# Side-chain changes in a nanobody modelled against nucleoid-associated protein E2P07_02545

The binder covers a mostly helical surface of the bacterial nucleoid-associated protein E2P07_02545, where leucine and methionine side chains lie among polar ones. It is a 126-residue nanobody that initially makes contact through its framework and all three CDR loops. All structures and effects on binding described here are computed estimates, not measurements.

Target sequence: MQTKNLQQLMKQAQKMQEKLESQMVDLRIEASSGGGMVQVSMDGKKELLSMVIDPESVDPDDLEMLQDLILAAVNEAGRKVDAALSDHLGGMTQGLLGH

Starting binder: QVQLQESGGGLVAAGGSLRLSCAASGNTFFILVTGWYRQAPGKERELVASIDAAGDTDYADSVKGRFTISRDNAKNTVYLAMASLKPEDTAVYYCAAVKLSPGGGGLSIWYLLAYWGQGTQVTVSS

The predicted pose of the binder on its target:
Amino acid sequence: MQTKNLQQLMKQAQKMQEKLESQMVDLRIEASSGGGMVQVSMDGKKELLSMVIDPESVDPDDLEMLQDLILAAVNEAGRKVDAALSDHLGGMTQGLLGH
Amino acid sequence: QVQLQESGGGLVAAGGSLRLSCAASGNTFFILVTGWYRQAPGKERELVASIDAAGDTDYADSVKGRFTISRDNAKNTVYLAMASLKPEDTAVYYCAAVKLSPGGGGLSIWYLLAYWGQGTQVTVSS
Repeated sequence: MQTKNLQQLMKQAQKMQEKLESQMVDLRIEASSGGGMVQVSMDGKKELLSMVIDPESVDPDDLEMLQDLILAAVNEAGRKVDAALSDHLGGMTQGLLGH
Repeated sequence: QVQLQESGGGLVAAGGSLRLSCAASGNTFFILVTGWYRQAPGKERELVASIDAAGDTDYADSVKGRFTISRDNAKNTVYLAMASLKPEDTAVYYCAAVKLSPGGGGLSIWYLLAYWGQGTQVTVSS
């Protein structure tokens, strides 16, 4: 099967992808862990923009705890970006056919 | 991974109507475009209708005014309503979907992945 017949559908998908990316470039998502001990911000491309760690919450003899808090905050930010993309896609189709 | 299952094909007299269904299952998050293709014996597969996530549709000239594509997001199903069927519409009809699949981080590493259904036969008799 030649891939040329799929190109028409792929072009339409690429147009949709570009529109979604342009709408998400200004998205800013915040997440935290440990009751605010680690705070991060992330953009719609899932790039970390900032990280703030409460120095009073860091035990230098237990870096594993800090690592776990960082992972939790970053992973939560990523889930929030995914949710925002899903909501944005839903908003694009609100009142139209399709989701 | 997405699985697409077509249904609703069959034998119909010329001038008749059929509605094809394409049910999507699996990880259907971020399907951006779904389309119906058809392949007549001895011919190449051709796109006959498409619908994107915003609800915008497109049709091949040969089916405009006769075919309507629509989507029910609650059922993860895309439909092709075919009216005023002609013997020339006889073909195997395939559902295809293109999904945006996240990789690691950021949108710049997201990929477009395409999926095909198994096909459903439509036969239009004179």

Numbering is sequential along each chain and follows no antibody scheme. Changes are always in the binder, and each variant is built on and compared with the working design, the best so far.

## Isoleucine in place of Gly35, tyrosine in place of Gly105 and Leu107

Gly35 grazes target Leu9, Gly105 grazes target Lys45 and Lys46, and Leu107 rests against target Glu21, Met24 and Leu85. The variant scores far below the starting design and has no reliable pose. Added bulk, especially at the glycines, may crowd the interface.

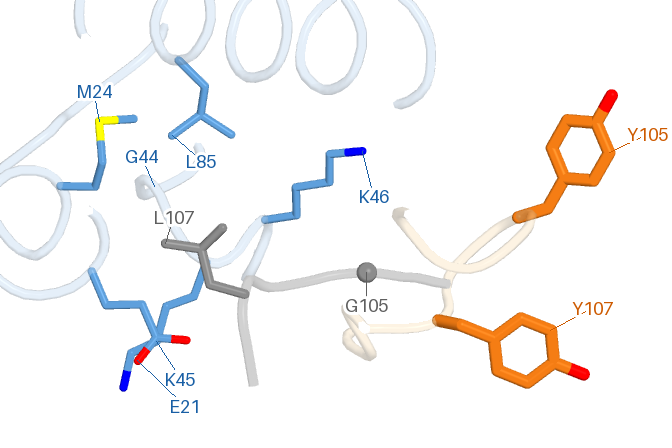
Tyrosines (orange) in place of Gly105 and Leu107 (gray), overlaid on the earlier pose near target Met24, Lys45, Lys46 and Leu85 (blue). The close-ups each come from a single predicted structure, whose polar contacts are dashed; a bond that most other predictions lack is treated as absent in the text.

## Leucine in place of Val33, serine in place of Leu100, tyrosine in place of Gly106

Val33 contacts target Leu9, Gln12 and Ala13, Leu100 meets target Gln17, and Gly106 forms a backbone hydrogen bond with target Lys45. The calculation disfavors this combination. Its placement is uncertain, so contacts offer no explanation.

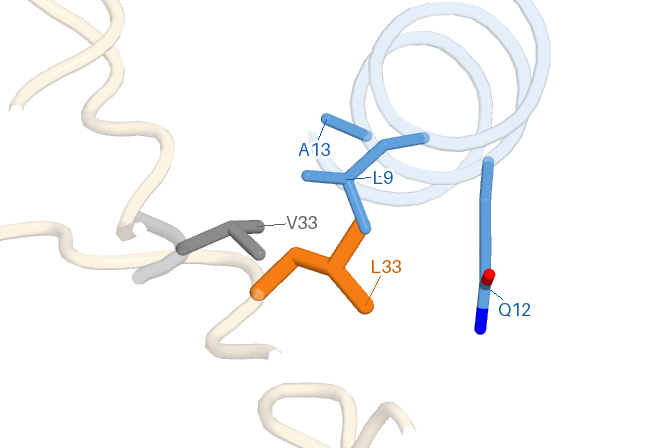
Leucine in place of Val33, beside target Leu9, Gln12 and Ala13.

## Histidine in place of Leu32, aspartate in place of Trp110

Leu32 lies against target Ala13, Met16 and Gln17, and Trp110 against target Leu85. The result is a poorer predicted binder without a dependable pose. Polar replacements plausibly suit these largely hydrophobic partners less well.

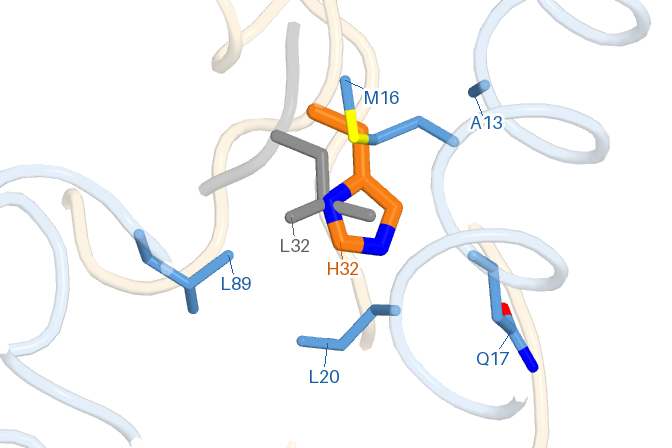
Histidine in place of Leu32, near target Ala13, Met16 and Gln17.

## Phenylalanine in place of Thr34, leucine in place of Ala96, serine in place of Gly106, tryptophan in place of Leu112

Thr34 and Ala96 skim target Leu9, Gly106 bonds to the backbone of target Lys45, and Leu112 contacts target Met10, Ala13 and Gln14. This variant scores below the working design and cannot be placed confidently. Three enlarged side chains may overfill the space along one helix.

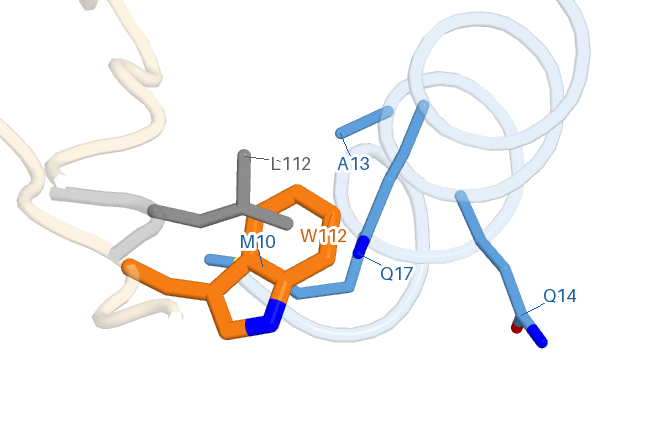
Tryptophan in place of Leu112, near target Met10, Ala13 and Gln14.

## Asparagine in place of Phe30, valine in place of Gly106, tyrosine in place of Trp110

Phe30 covers target Leu85, Ser86 and Leu89, Gly106 bonds to target Lys45, and Trp110 shares Leu85. The calculation favors the variant, which becomes the working design.

In a shifted pose, Asn30 hydrogen-bonds to target Ser86, and Val106 only brushes target Lys46 and Asn75. Tyr110 keeps Leu85, adds target Lys46 and hydrogen-bonds to target Asp82. Binder Asn73 also bonds to the backbone of target Thr93. Pairing these polar groups may explain the gain, though no change is isolated.

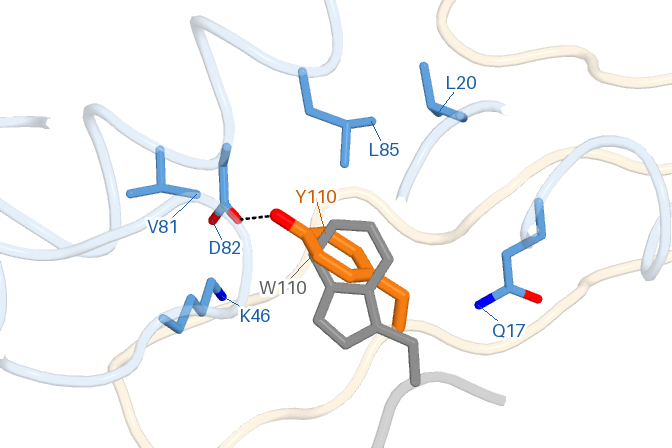
Tyrosine in place of Trp110, among target Lys46, Asp82 and Leu85.

## Methionine in place of Leu32, serine in place of Val98

Leu32 now touches target Ala13, Met16, Gln17 and Leu89, while Val98 sits on target Leu9, Met10 and Ala13. The pair is strongly disfavored by the calculation, and no trustworthy pose emerges. Serine probably covers that nonpolar patch poorly, although methionine may also contribute.

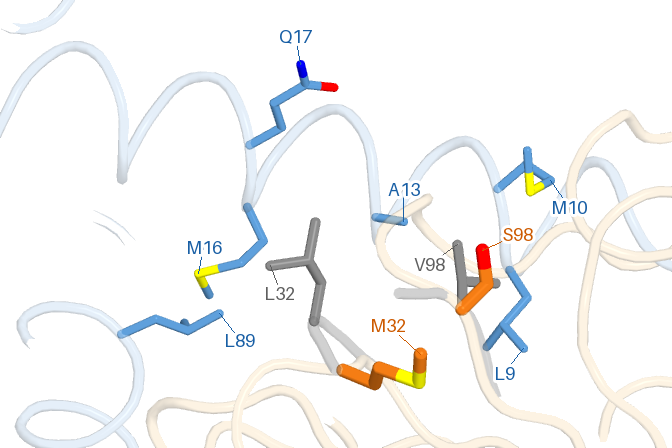
Methionine in place of Leu32 and serine in place of Val98, overlaid on the earlier pose near target Leu9, Ala13 and Met16.

## Lysine in place of Leu32, isoleucine in place of Val33, asparagine in place of Asp52, glycine in place of Ala54

Leu32 and Asp52 share target Met16, Val33 contacts target Leu9 and Ala13, and Ala54 meets target Met92. The variant is a much poorer predicted binder, with no settled pose. Burying lysine's charge among hydrophobic residues is one possible cost.

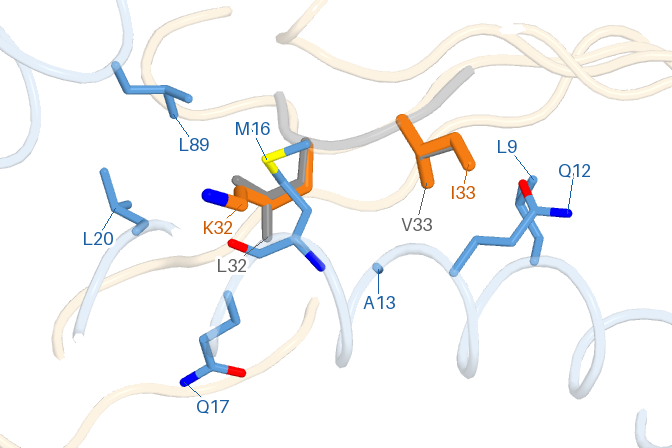
Lysine in place of Leu32 and isoleucine in place of Val33, overlaid on the earlier pose near target Leu9, Ala13 and Met16.

## Serine in place of Ala53, alanine in place of Gly103, asparagine in place of Gly105

Ala53 rests on target Met16, while neither glycine makes steady contact. This set scores below the working design. Ser53 only grazes target Met16, Met92 and Thr93, Asn105 brushes target Lys46, and Ala103 stays clear. Binder Asn30 loses its packing against target Ser86, which binder Phe29 picks up. A hydroxyl may suit the methionines less well than alanine's methyl group.

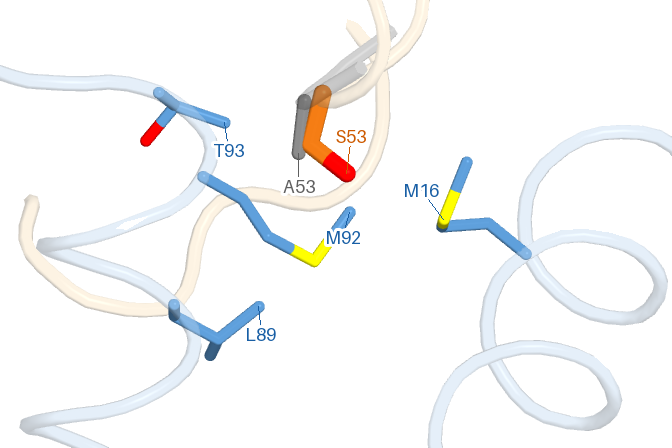
Serine in place of Ala53, near target Met16, Met92 and Thr93.

## Aspartate in place of Leu100, threonine in place of Tyr110

Leu100 contacts target Gln17 and Leu85, and Tyr110 engages target Lys46, Asp82 and Leu85. The variant scores far lower. The pose moves: Asp100 hydrogen-bonds to Gln17, Thr110 merely skims it, and binder Asn30 leaves target Ser86 and Leu89. The new bond apparently cannot repay these losses and the uncovering of Leu85.

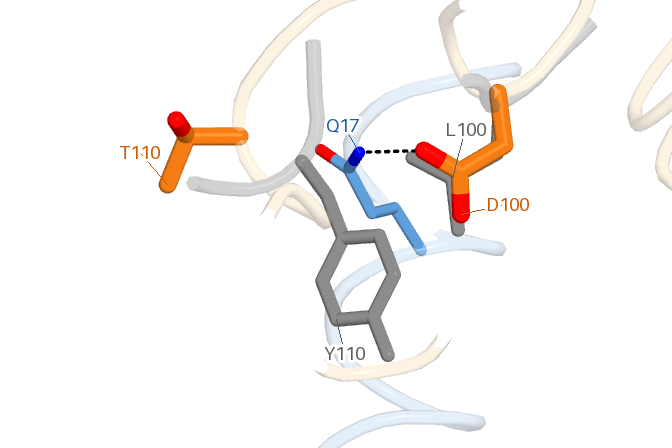
Aspartate in place of Leu100 and threonine in place of Tyr110 near target Gln17, with the old binder overlaid on the new pose.

## Methionine in place of Val106 and Tyr110

Val106 lightly touches target Lys46 and Asn75, while Tyr110 bonds to target Asp82 and covers Leu85. The double change gives a poorer predicted binder. In a shifted pose, Met106 grazes Lys46, Met110 retains only Leu85, and binder Asn30 loses target Ser86. Hydrophobic contact alone may not replace tyrosine's hydrogen bond.

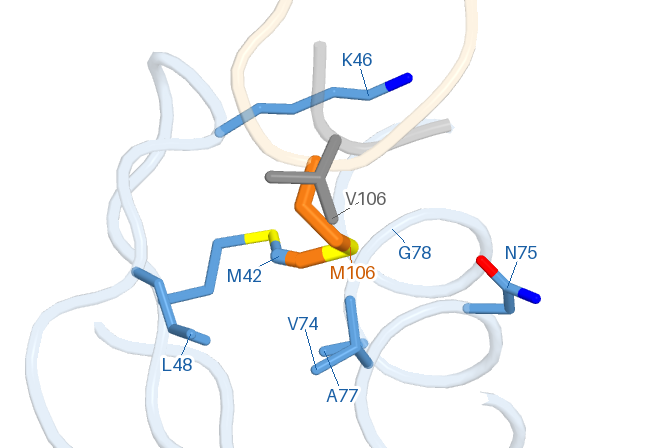
Methionine in place of Val106, near target Lys46, Asn75 and Gly78.

## Serine in place of Phe29, isoleucine in place of Val98

Phe29 has no steady partner, and Val98 contacts target Leu9, Met10 and Ala13. The variant scores above the working design and replaces it. Ser29 stays free, Ile98 keeps the same three partners, and binder Arg71 gains a hydrogen bond to the backbone of target Thr93. Isoleucine may fill the patch better while keeping valine's branching near the backbone, but serine's share is unknown.

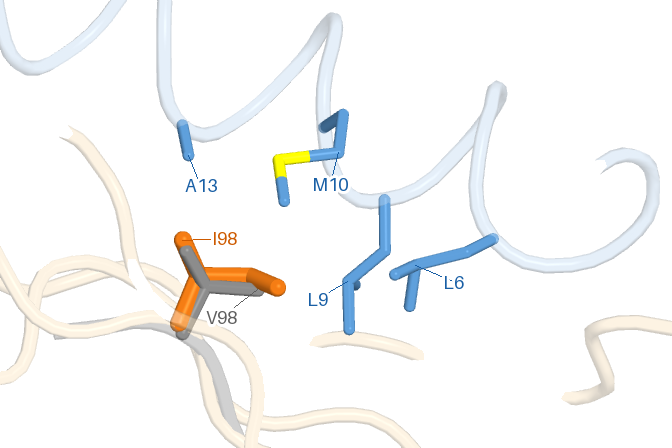
Isoleucine in place of Val98, near target Leu6, Leu9, Met10 and Ala13.

## Serine in place of Val106, aspartate in place of Ile109

Val106 now hydrogen-bonds through its backbone to target Lys46 and lies against target Asn75 and Arg79. Ile109 makes no steady contact. The variant scores about level and is not kept. Ser106 retains the backbone bond and trades the Arg79 contact for a hydrogen bond to Asn75, perhaps an even exchange. Asp109 remains unengaged.

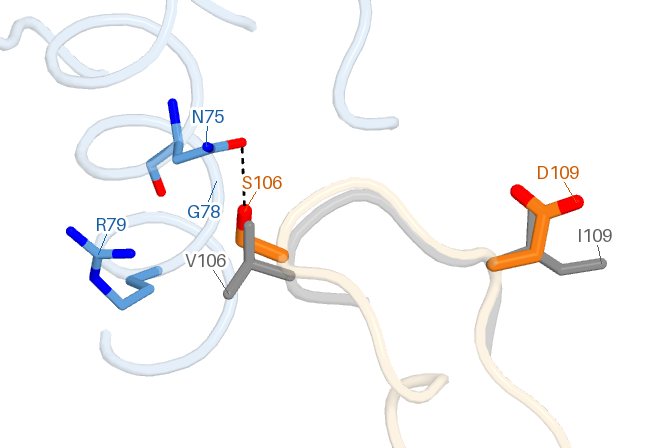
Serine in place of Val106 and aspartate in place of Ile109, with target Asn75, Gly78 and Arg79.

## Arginine in place of Ala53 and Ala54, leucine in place of Ile98, threonine in place of Leu107

Ala53 and Ala54 touch target Met16 and Met92 respectively. Ile98 covers target Leu9, Met10 and Ala13, and Leu107 now meets target Met42 and Val74. The calculation strongly disfavors the variant and yields no convincing pose. Two long, charged side chains may fit badly beside the methionines, though the other changes could also matter.

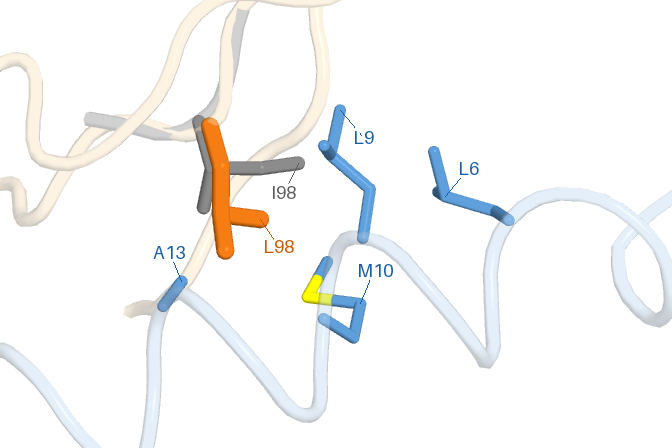
Leucine in place of Ile98, overlaid on the earlier pose near target Leu9, Met10 and Ala13.

## Phenylalanine in place of Asn30, serine in place of Val106

Asn30 bonds to target Ser86 and touches target Leu89, while Val106 engages target Lys46, Asn75 and Arg79. The variant scores below the working design. Phe30 spreads over target Asp82, Leu85, Ser86 and Leu89 without a hydrogen bond, and Ser106 keeps Lys46 and Asn75. Binder Ala54 loses target Met92, and binder Arg71 loses target Thr93. Since Ser106 appeared in a level variant, phenylalanine is the likelier cause.

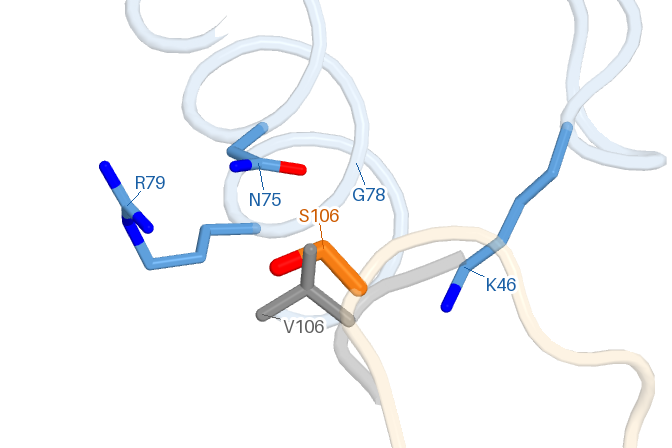
Serine in place of Val106, near target Lys46, Asn75 and Arg79.

## Aspartate in place of Ile109, arginine in place of Tyr111, proline in place of Leu113, isoleucine in place of Ala114

Of these CDR3 residues, only Ala114 has a steady partner, target Leu6. The variant is a better predicted binder and becomes the working design. Ile114 just brushes target Leu6 and Leu9, and the other three remain out of contact. Elsewhere, binder Ala54, Val106 and Leu107 gain target Met16, Gly78 and Lys46 respectively, while some other packing is lost. Direct contacts do not explain the gain, which may reflect a changed loop shape.

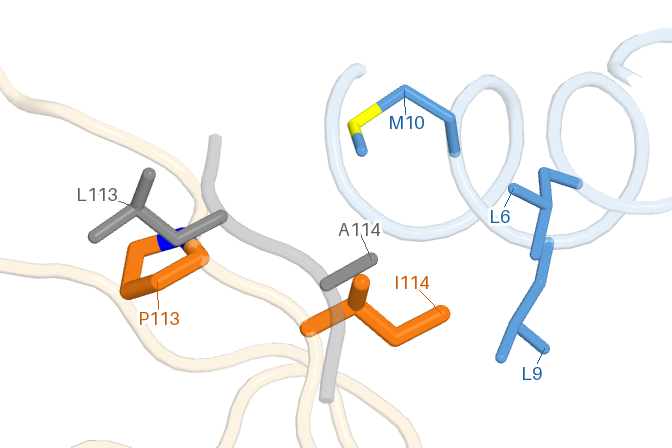
Proline in place of Leu113 and isoleucine in place of Ala114, with target Leu6, Leu9 and Met10.

## Lysine in place of Ala54 and Tyr110, threonine in place of Ile98

Ala54 contacts target Met16 and Met92, Ile98 covers target Leu9, Met10 and Ala13, and Tyr110 engages target Asp82 and Leu85. The variant scores far below the working design and lacks a reliable pose. Added charge or polarity at three largely hydrophobic contacts is a plausible cause.

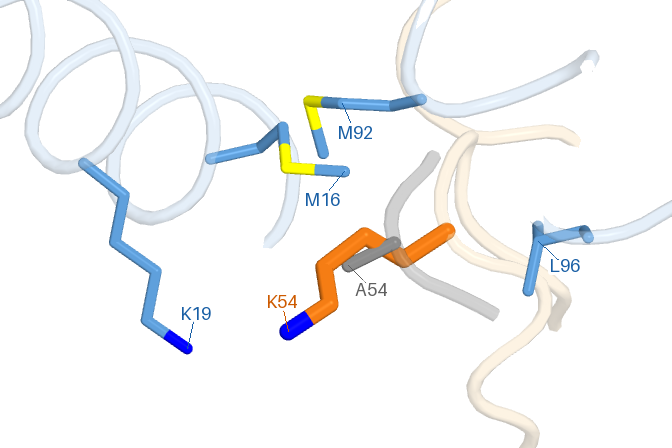
Lysine in place of Ala54, near target Met16, Lys19, Met92 and Leu96.

## The resulting design

The best design carries Ser29, Asn30, Ile98, Val106, Asp109, Tyr110, Arg111, Pro113 and Ile114. It scores far above the start, and its predicted interface is moderately confident.

Final binder: QVQLQESGGGLVAAGGSLRLSCAASGNTSNILVTGWYRQAPGKERELVASIDAAGDTDYADSVKGRFTISRDNAKNTVYLAMASLKPEDTAVYYCAAIKLSPGGGVLSDYRLPIYWGQGTQVTVSS

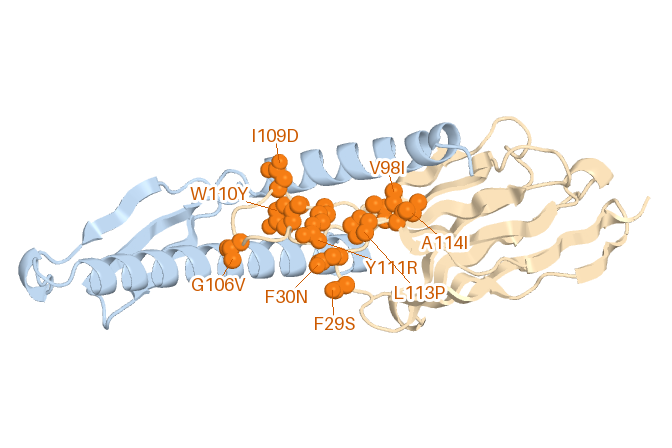
The final complex, with the target pale blue, the binder pale orange and the side chains that differ from the start as orange spheres.

## What the predictions favor on this target

Because changes came in groups, preferences at single positions are inferences. The predictions favor branched hydrophobic residues along the target helix bearing Leu9, Met10, Ala13 and Met16, supplied by binder Leu32, Val33, Ile98 and Leu112. They also favor small alanines at binder positions 53 and 54 beside target Met16 and Met92, and binder Leu107 against target Met42 and Val74.

Around this core, the favored design pairs polar groups. Binder Asn30 bonds to target Ser86, and binder Tyr110 bonds to target Asp82 while covering Leu85. Binder position 106 bonds through its backbone to target Lys46 and appears to accept valine or serine. The unchanged framework adds hydrogen bonds from Tyr37 and Arg45 to target Asn5, and from Arg71 and Asn73 to target Thr93.

The calculation disfavors variants that put charged or polar side chains at binder positions 32, 53, 54, 98 or 100, add bulk at 34, 35 or 96, or remove the aromatic ring at 110. New charges appear best tolerated at 109 and 111, which make no steady contact with the target.